# Fitting a nanobody to the helices of an ABM domain protein

A protein surface that mixes oily and charged side chains poses two problems at once. A binder has to cover the nonpolar patches closely, and any charged group it shields from water needs a new partner. The site here, on the helices of an ABM domain-containing protein, is such a surface, with leucine, valine and proline among acidic residues, an arginine and a histidine.

Target sequence: MIYEIALLPIHPTHVDTFTHAFAEVAPLLSRAKGHVSHVLAQGIESPHQFNLIVQWQTLEDHAPGFEASEDHQVFMAHLTPYFSEEPTVYHVQGGAFETHAPTSPGGARLDDNRPTP

Starting nanobody: QVQLQESGGGLVQAGGSLRLSCAASGSITNVGLTTWYRQAPGKQREWVATMFGSGTPLYASSVEGRFTLSRDNAKNTVYLQMNSLKPEDTAVYYCNLLTASGDYWGQGTQVTVSS

Folding the sequences together gives this model.
């Protein structure tokens, strides 16, 4: 699994509207060949810095695949006015996030000891 | 299900004007992108303009200043006003509606600009 990490520096005056702007173009990303999932996350330490994290099937699905597409051109044209400087983009390889079952108060597990009907 | 119907194409002399319509029918929810593409014979499809759900338009450089998008929410219709038409604008024009629930295409409308 490939993860694209895009560091998106946003003009301070545009921070409150950037999430809505991204939502308008997110369907272009979601329909891209090889797209698995994505999240747009705002920095806590630096609220003007957003992180776009995208799971791709292959590196080539993102670069050059999506990056060469007309959809990417529209995506970037809409978002570029929000950037205070050029984004930094890099890729990492890894597995999916691990998920653990929630634990009840007192240590009992919520879902693993129930009889089936 | 959404259906798109394009209209307004035709034959016009260079310097003339046409208005294309992309009318959507069916179960239309919220935010969607309406995009016009065009394809001339023997060429690849070309992006022309996009209307974002907010109503904000975006234009290809080849048409900026000559083409204008507008929307009538009551009719679920996006319009492409094409002014100062040139022979190189001759193509079949297609509209695309992209929503969270689907990716819909019209059948195309012919625009022919004579010199």
């Amino acid at each position: 699994m490939i993860y694209e990490i895009a560091l998106l520096p946003i003009h301070p005056t545009h921070v409150d509207t950037f999430t809505h702007a991204f939502a308008e173009v997110a369907p272009l990303l979601s329909r891209a060949k090889g797209h698995v999932s994505h999240v747009l996350a705002q920095g806590i330490e630096s609220p003007h810095q957003f992180n776009l994290i995208v799971q791709w099937q292959t590196l080539e699905d993102h670069a050059p695949g999506f990056e060469a597409s007309e959809d990417h051109q529209v995506f970037m044209a809409h978002l570029t006015p929000y950037f205070s400087e050029e984004p930094t983009v890099y890729h990492v390889q890894g597995g999916a996030f691990e998920t653990h079952a929630p634990t009840s108060p007192g240590g009992a597990r919520l879902d693993d000891n129930r009889p089936t009907p | 299900q959404v259906q798109l119907q394009e209209s307004g194409g035709g034959l016009v002399q260079a310097g003339g004007s046409l208005r294309l319509s992309c009318a959507a029918s069916g179960s239309i929810t919220n935010v969607g992108l309406t995009t016009w593409y065009r394809q001339a014979p023997g060429k690849q499809r070309e992006w022309v303009a996009t209307m974002f759900g907010s109503g904000t338009p975006l234009y290809a450089s080849s048409v900026e200043g000559r083409f204008t998008l507008s929307r009538d929410n009551a009719k679920n219709t996006v319009y492409l006003q094409m002014n100062s038409l040139k022979p190189e604008d001759t193509a079949v024009y297609y509209c695309n509606l992209l929503t969270a629930s689907g990716d819909y295409w019209g059948q195309g409308t012919q625009v022919t600009v004579s010199s």

Every structure and outcome here comes from computation, with no laboratory measurement behind it. Residues are numbered sequentially along each chain, without an antibody numbering scheme.

At the start, the nanobody's CDR3 loop meets target P27, L28 and R31, while CDR1 also touches L28. CDR2 reaches target E24, V25, V74, A77 and H78, and the framework lies against E70 and V74. Each trial makes its swaps in the nanobody and is compared with the best design so far, called the reference.

## Trial 1: S54H/L98Y

Does S54H/L98Y loosen the nanobody's hold on the target?

Prediction: Yes, greatly. In the reference, S54 in CDR2 hydrogen-bonds to target E24, and L98 in CDR3 packs against target P27, L28 and R31. The variant has no reliable bound pose. Both swaps put rings where smaller side chains make contact, so crowding is plausible at either position.

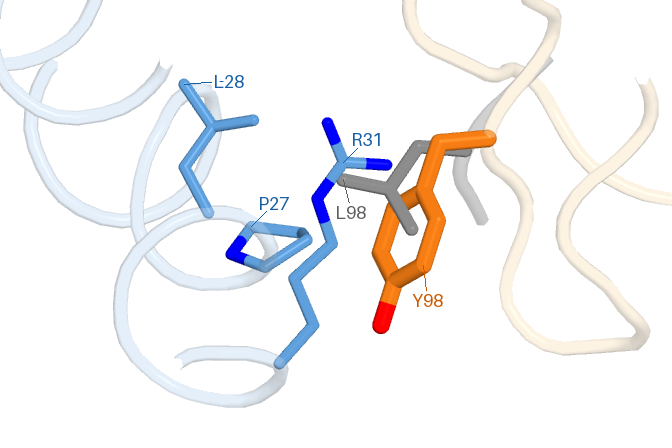
L98Y beside target P27, L28 and R31, with the old side chain in gray, the new one in orange and target residues in blue. Here and below, any dashes link polar atoms that lie close in one sampled model; the text goes by what most predictions agree on, which may be fewer bonds.

## Trial 2: L33R/L98Y

Would L33R/L98Y make a stronger or a weaker binder?

Prediction: Much weaker. L33 in CDR1 and L98 both rest on target L28, and with the two replaced, the model cannot place the nanobody with confidence. Arginine brings a charge to a nonpolar contact, which seems a poor match, although L98Y could also account for the loss.

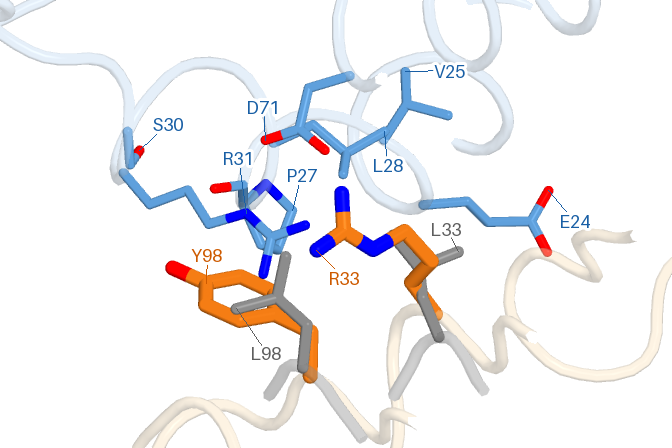
L33R/L98Y overlaid on the reference pose, near target E24, P27, L28 and R31.

## Trial 3: T50S/S101D

Does the T50S/S101D variant bind less well than the reference?

Prediction: No, it binds better. T50 in CDR2 packs against target V74, whereas serine, a methyl group smaller, hydrogen-bonds to target H78. The nanobody's W47 gains contact with target A77 and its L58 with H78, while its F52 leaves V25, V74 and H78.

Position 101 in CDR3 has no lasting contact before or after. That makes the CDR2 rearrangement the likelier explanation, though the swaps are not tested separately. Both carry into the new reference.

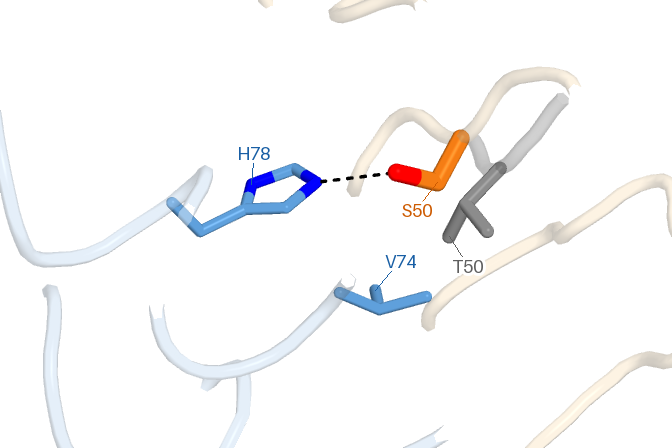
T50S with target V74 and H78.

## Trial 4: T35Y/N96D

Is the grip on the target reduced by T35Y/N96D?

Prediction: Yes, sharply. T35 in CDR1 only grazes target V74, and N96 in CDR3 hydrogen-bonds to target R31. Aspartate might look like a natural partner for arginine, yet no dependable pose emerges. The tyrosine may lack room, or the added charge may be costly so near the target's acidic E70 and D71.

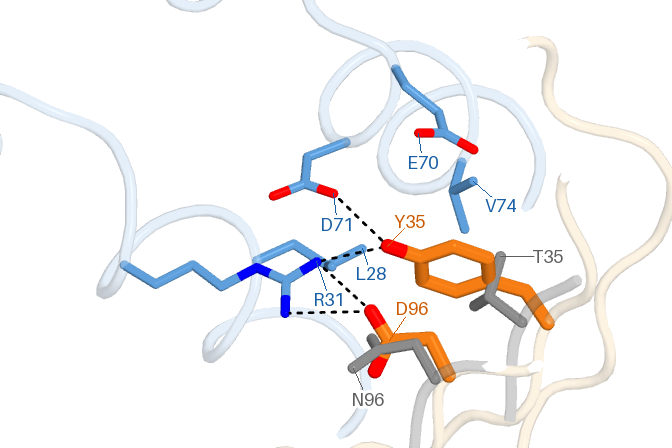
T35Y/N96D with target L28, R31, E70, D71 and V74.

## Trial 5: T29S/M51T

With T29S/M51T in place, is binding stronger or weaker?

Prediction: Stronger. Position 29 in CDR1 makes no steady contact as either residue, and position 51 in CDR2 just brushes target H78 in both designs. The contacts do not explain the gain, though an effect on loop shape is conceivable. Both swaps join the reference.

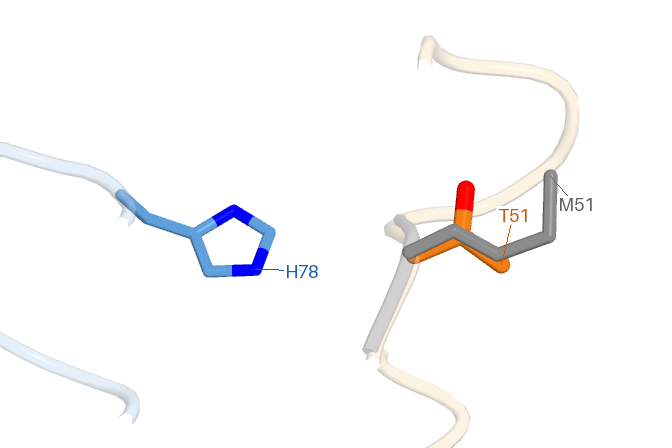
M51T with target H78.

## Trial 6: L58Y/T99H

Does L58Y/T99H fall short of the reference in binding?

Prediction: No, it improves on it. L58 in CDR2 packs against target A77 and H78. Tyrosine keeps that packing and adds a hydrogen bond to H78, while the nanobody's S50 gives up its own bond to that histidine. Framework R45 gains packing against target E70, and position 99 in CDR3 still only skims target P27.

A ring with a hydroxyl suits a histidine, which can both pack and hydrogen-bond, so Y58 is the likelier contributor. The pair is carried forward.

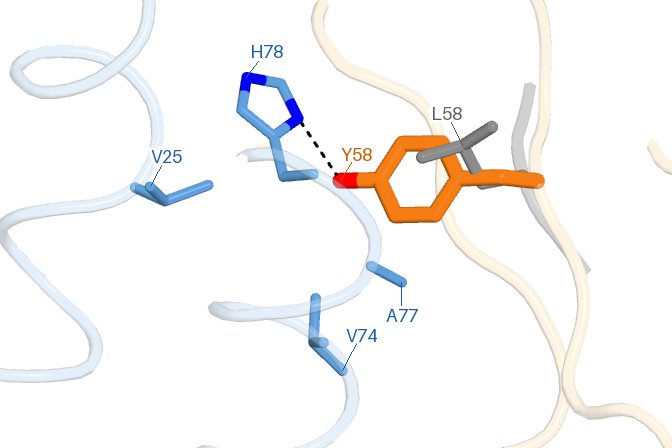
L58Y with target V25, V74, A77 and H78.

## Trial 7: F52Y/H99I

Does F52Y/H99I weaken the nanobody's hold?

Prediction: No, the hold is about the same. Either ring at position 52 in CDR2 packs against target E24, and the added hydroxyl finds no new bond. Isoleucine at 99 stays on the fringe of target P27, as histidine does. With similar contacts and no clear gain, the reference stands.

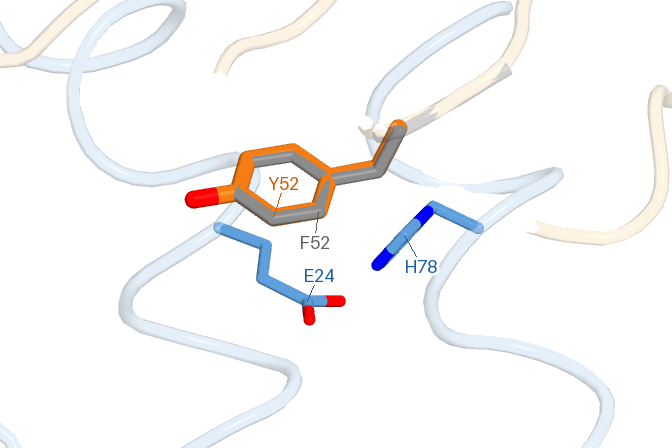
F52Y with target E24 and H78.

## Trial 8: Y58Q/L98I

If Y58Q/L98I is made, is the result a stronger or weaker binder?

Prediction: Far weaker. Glutamine at 58 still touches target A77 and H78 but lacks tyrosine's hydrogen bond, and the nanobody's F52 regains contact with H78. Isoleucine at 98 meets the same target residues as leucine: P27, L28 and R31. The lost ring and bond are the most visible cause, but isoleucine's different branching may also fit less well.

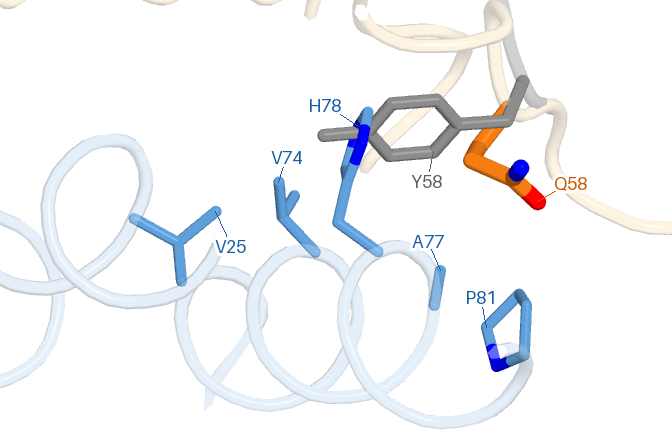
Y58Q with target V25, V74, A77, H78 and P81.

## Trial 9: N96W/L98Y

Does the N96W/L98Y variant bind more poorly than the reference?

Prediction: Yes, by a wide margin. N96 hydrogen-bonds to target R31, and L98 packs against the same arginine and its neighbors. With large rings at both CDR3 positions, the model finds no convincing complex. There may be too little space around R31 for this much bulk.

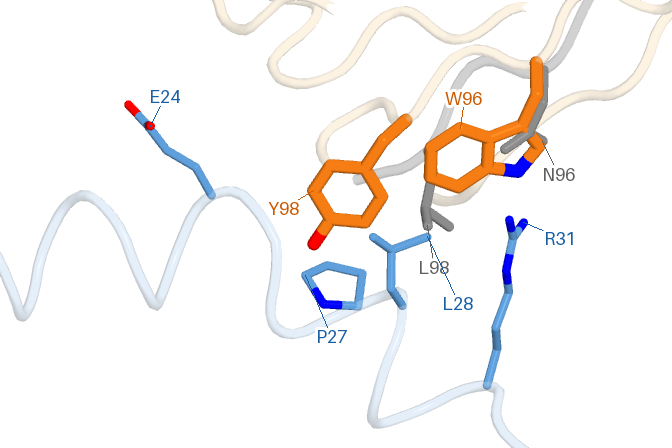
N96W/L98Y overlaid on the reference pose, with target E24, P27, L28 and R31.

## Trial 10: Y58W/D103Q

Does Y58W/D103Q reduce how well the nanobody holds on?

Prediction: Yes, substantially. Tryptophan at 58 spreads over target V25 and V74 as well as A77 and H78, and trades the hydrogen bond to H78 for one to the V74 backbone. In CDR3, D103's salt bridge with target R31 becomes a neutral hydrogen bond from glutamine. The broader packing apparently cannot make up for losing the charge pair, the histidine bond or both.

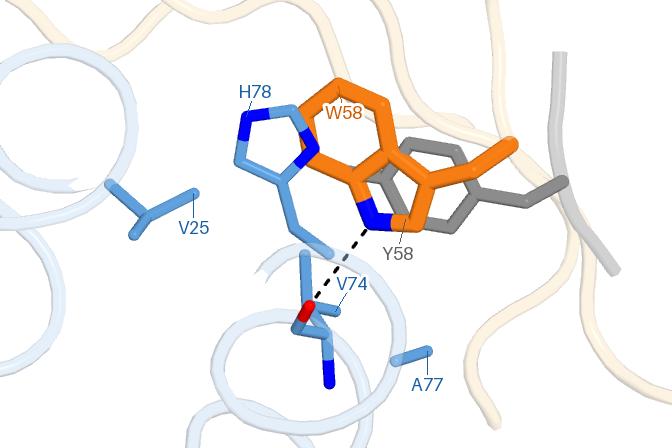
Y58W with target V25, V74, A77 and H78.

## Trial 11: L33M/D103E

Would you expect stronger or weaker binding from L33M/D103E?

Prediction: Much weaker. Both swaps look mild, since methionine keeps a nonpolar side chain for target L28 and glutamate keeps a negative charge for target R31. Even so, no trustworthy pose remains. Each replacement is longer and more flexible, which suggests that geometry matters at one or both positions.

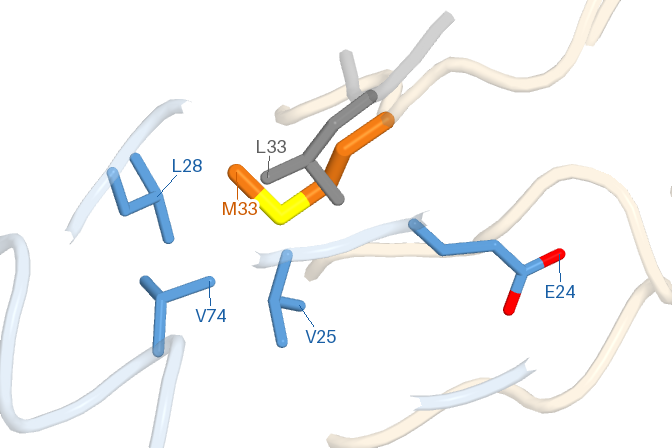
L33M with target E24, V25, L28 and V74.

## Trial 12: Y58L/H99L

Is Y58L/H99L a poorer binder than the reference?

Prediction: Yes, far poorer. Leucine at 58 retains packing against target A77 and H78 but cannot hydrogen-bond to the histidine. The nanobody's F52 picks up target V25 and H78, while its R45 loses packing against E70. Position 99 remains marginal to target P27 and accepts isoleucine in trial 7, so losing the tyrosine is the more probable cause.

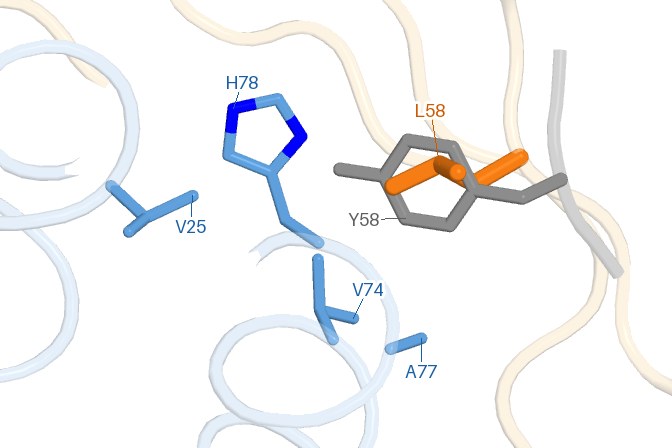
Y58L with target V25, V74, A77 and H78.

## Trial 13: S50F/F52Y

Does the hold on the target slacken with S50F/F52Y?

Prediction: Yes, a great deal. S50 hardly reaches target V74, whereas phenylalanine covers V74, A77 and H78. Position 52 stays on target E24. The nanobody's W47 gains hydrogen bonds to target E70 and Q73, but its Y37 and R45 lose packing against E70, and its Y58 leaves A77.

Since F52Y is tolerated in trial 7, the ring at 50 is the main suspect. It seems to win contacts by displacing its neighbors.

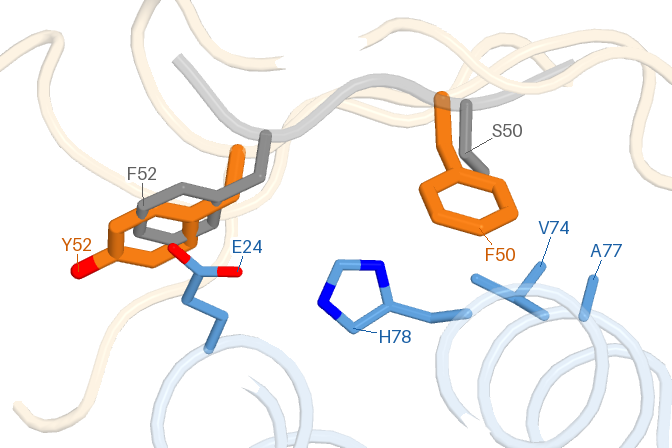
S50F/F52Y with target E24, V74, A77 and H78.

## Trial 14: L33F/S50G

Which way does L33F/S50G move binding, stronger or weaker?

Prediction: Weaker, by a lot. Phenylalanine replaces the leucine resting on target L28, and glycine removes the small side chain near target V74. The model settles on no credible arrangement. The ring may be too large for its place, or glycine may loosen CDR2.

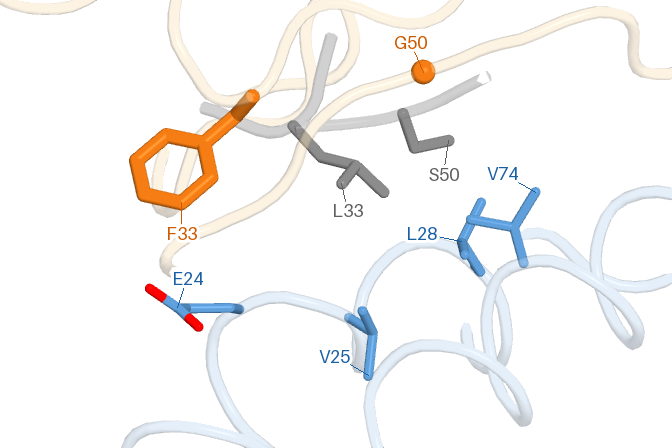
L33F/S50G with target E24, V25, L28 and V74.

## Trial 15: Y58L/D103L

Does the Y58L/D103L variant bind less well than the reference?

Prediction: Yes, far less well. Leucine can supply neither Y58's hydrogen bond to target H78 nor D103's salt bridge to target R31, and the pose becomes uncertain. Y58L keeps a defined pose in trial 12, so removing the arginine's charged partner probably adds to the damage.

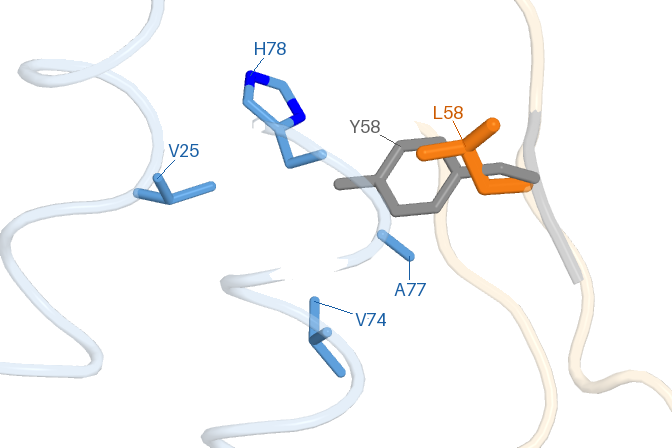
Y58L overlaid on the reference pose, with target V25, V74, A77 and H78.

## Trial 16: T35I/D103L

Does T35I/D103L lessen the nanobody's grip?

Prediction: Yes, severely. Isoleucine might be expected to build on T35's faint contact with target V74, but the variant has no reliable pose. Leucine at 103 again deprives target R31 of its salt bridge. That loss is a plausible cause, and it leaves the effect of T35I unknown.

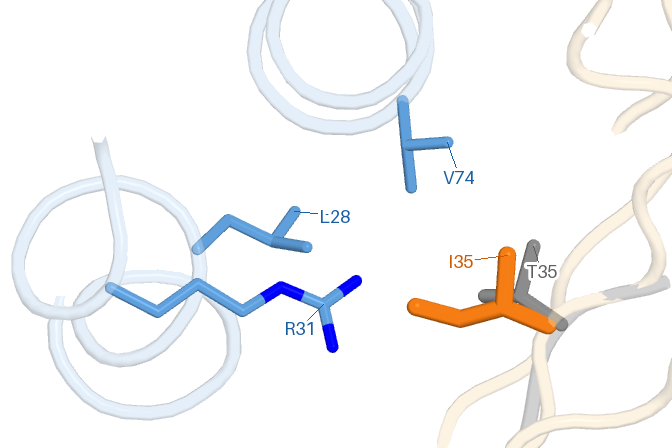
T35I overlaid on the reference pose, with target L28, R31 and V74.

## Trial 17: S50T/Y58L

If S50T/Y58L is made, does the binder become stronger or weaker?

Prediction: Much weaker. These swaps restore the starting residues. T50 packs against target V74 again, and L58 touches target A77 without reaching H78. The nanobody's F52 regains target V25, its W47 shifts from Q73 toward E70, and its Y37 and R45 lose their E70 packing. The result supports crediting CDR2 for the gains in trials 3 and 6, without separating the two positions.

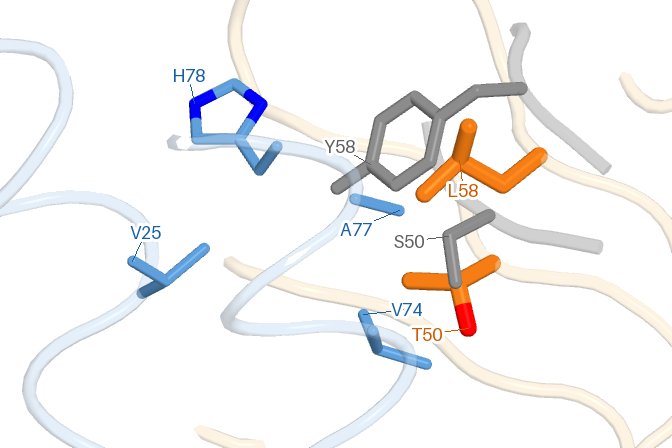
S50T/Y58L with target V25, V74, A77 and H78.

## Trial 18: L33V/N96Q

Does L33V/N96Q bind worse than the reference?

Prediction: Yes, much worse. Valine shortens the side chain that meets target L28, and glutamine lengthens the amide that bonds to target R31. The chemical character is preserved, yet the model cannot dock the variant confidently. Reach may be critical at either position.

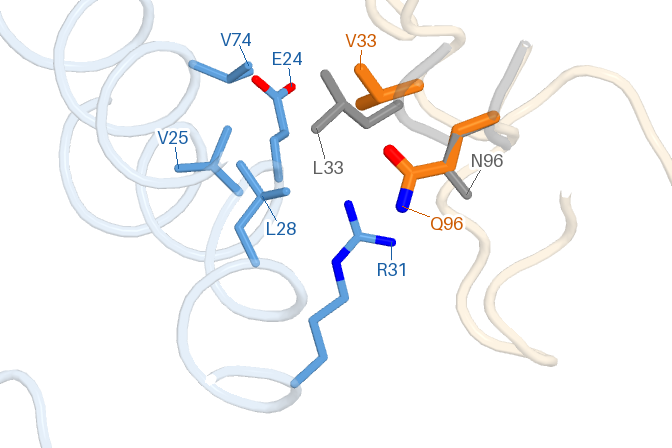
L33V/N96Q with target E24, V25, L28, R31 and V74.

## Trial 19: F52L/L98T

Is the nanobody's hold diminished by F52L/L98T?

Prediction: Yes, greatly. Leucine at 52 keeps contact with target E24 and adds A21 and H78. Threonine at 98 still touches target P27 and now hydrogen-bonds to R31, but no longer packs against L28 or R31. The nanobody also loses the N96 bond to target R31, the Y58 bond to H78 and the R45 packing against E70. Uncovering L28 may unsettle the wider interface, though F52L could contribute.

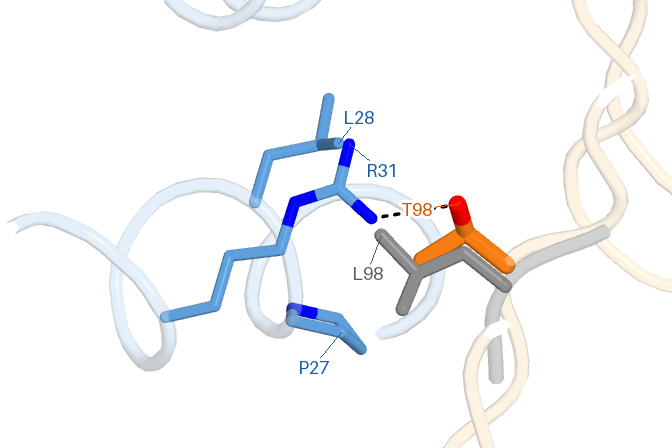
L98T with target P27, L28 and R31.

## What this target wants from a binder

The best design overall comes from trial 6 and carries T29S/T50S/M51T/L58Y/T99H/S101D. It is predicted to bind far better than the starting nanobody, with a confidently modelled interface.

Final nanobody: QVQLQESGGGLVQAGGSLRLSCAASGSISNVGLTTWYRQAPGKQREWVASTFGSGTPYYASSVEGRFTLSRDNAKNTVYLQMNSLKPEDTAVYYCNLLHADGDYWGQGTQVTVSS

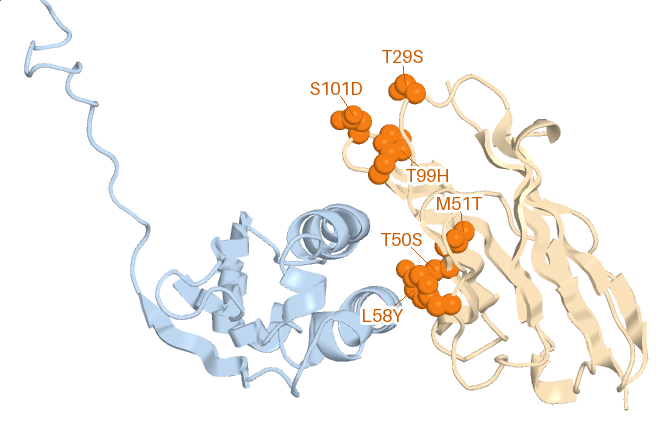
The final complex, with the target in pale blue, the nanobody in pale orange and side chains that differ from the start as orange spheres.

Around target P27, L28 and R31, the predictions favor the original nanobody residues. Leucines at 33 and 98 provide the nonpolar packing, asparagine at 96 hydrogen-bonds to R31, and aspartate at 103 pairs with its charge. Every variant that alters one of these is predicted to bind far worse, even with conservative swaps, although each also carries a second change.

At target A77 and H78, the predictions favor tyrosine at nanobody position 58, which both packs and hydrogen-bonds to the histidine, together with serine at 50. Either phenylalanine or tyrosine at 52 appears to suit target E24. The framework completes the interface: Y37 hydrogen-bonds to target R31 and D71, Y37 and R45 pack against E70, and W47 covers Q73, V74 and A77.

The predictions argue against extra bulk at nanobody positions 35, 50, 96 and 98, against losing the charge at 103, and against trading the bond to target H78 for broader packing. On this surface, they favor side chains of the right length and shape over those that simply touch more of the target.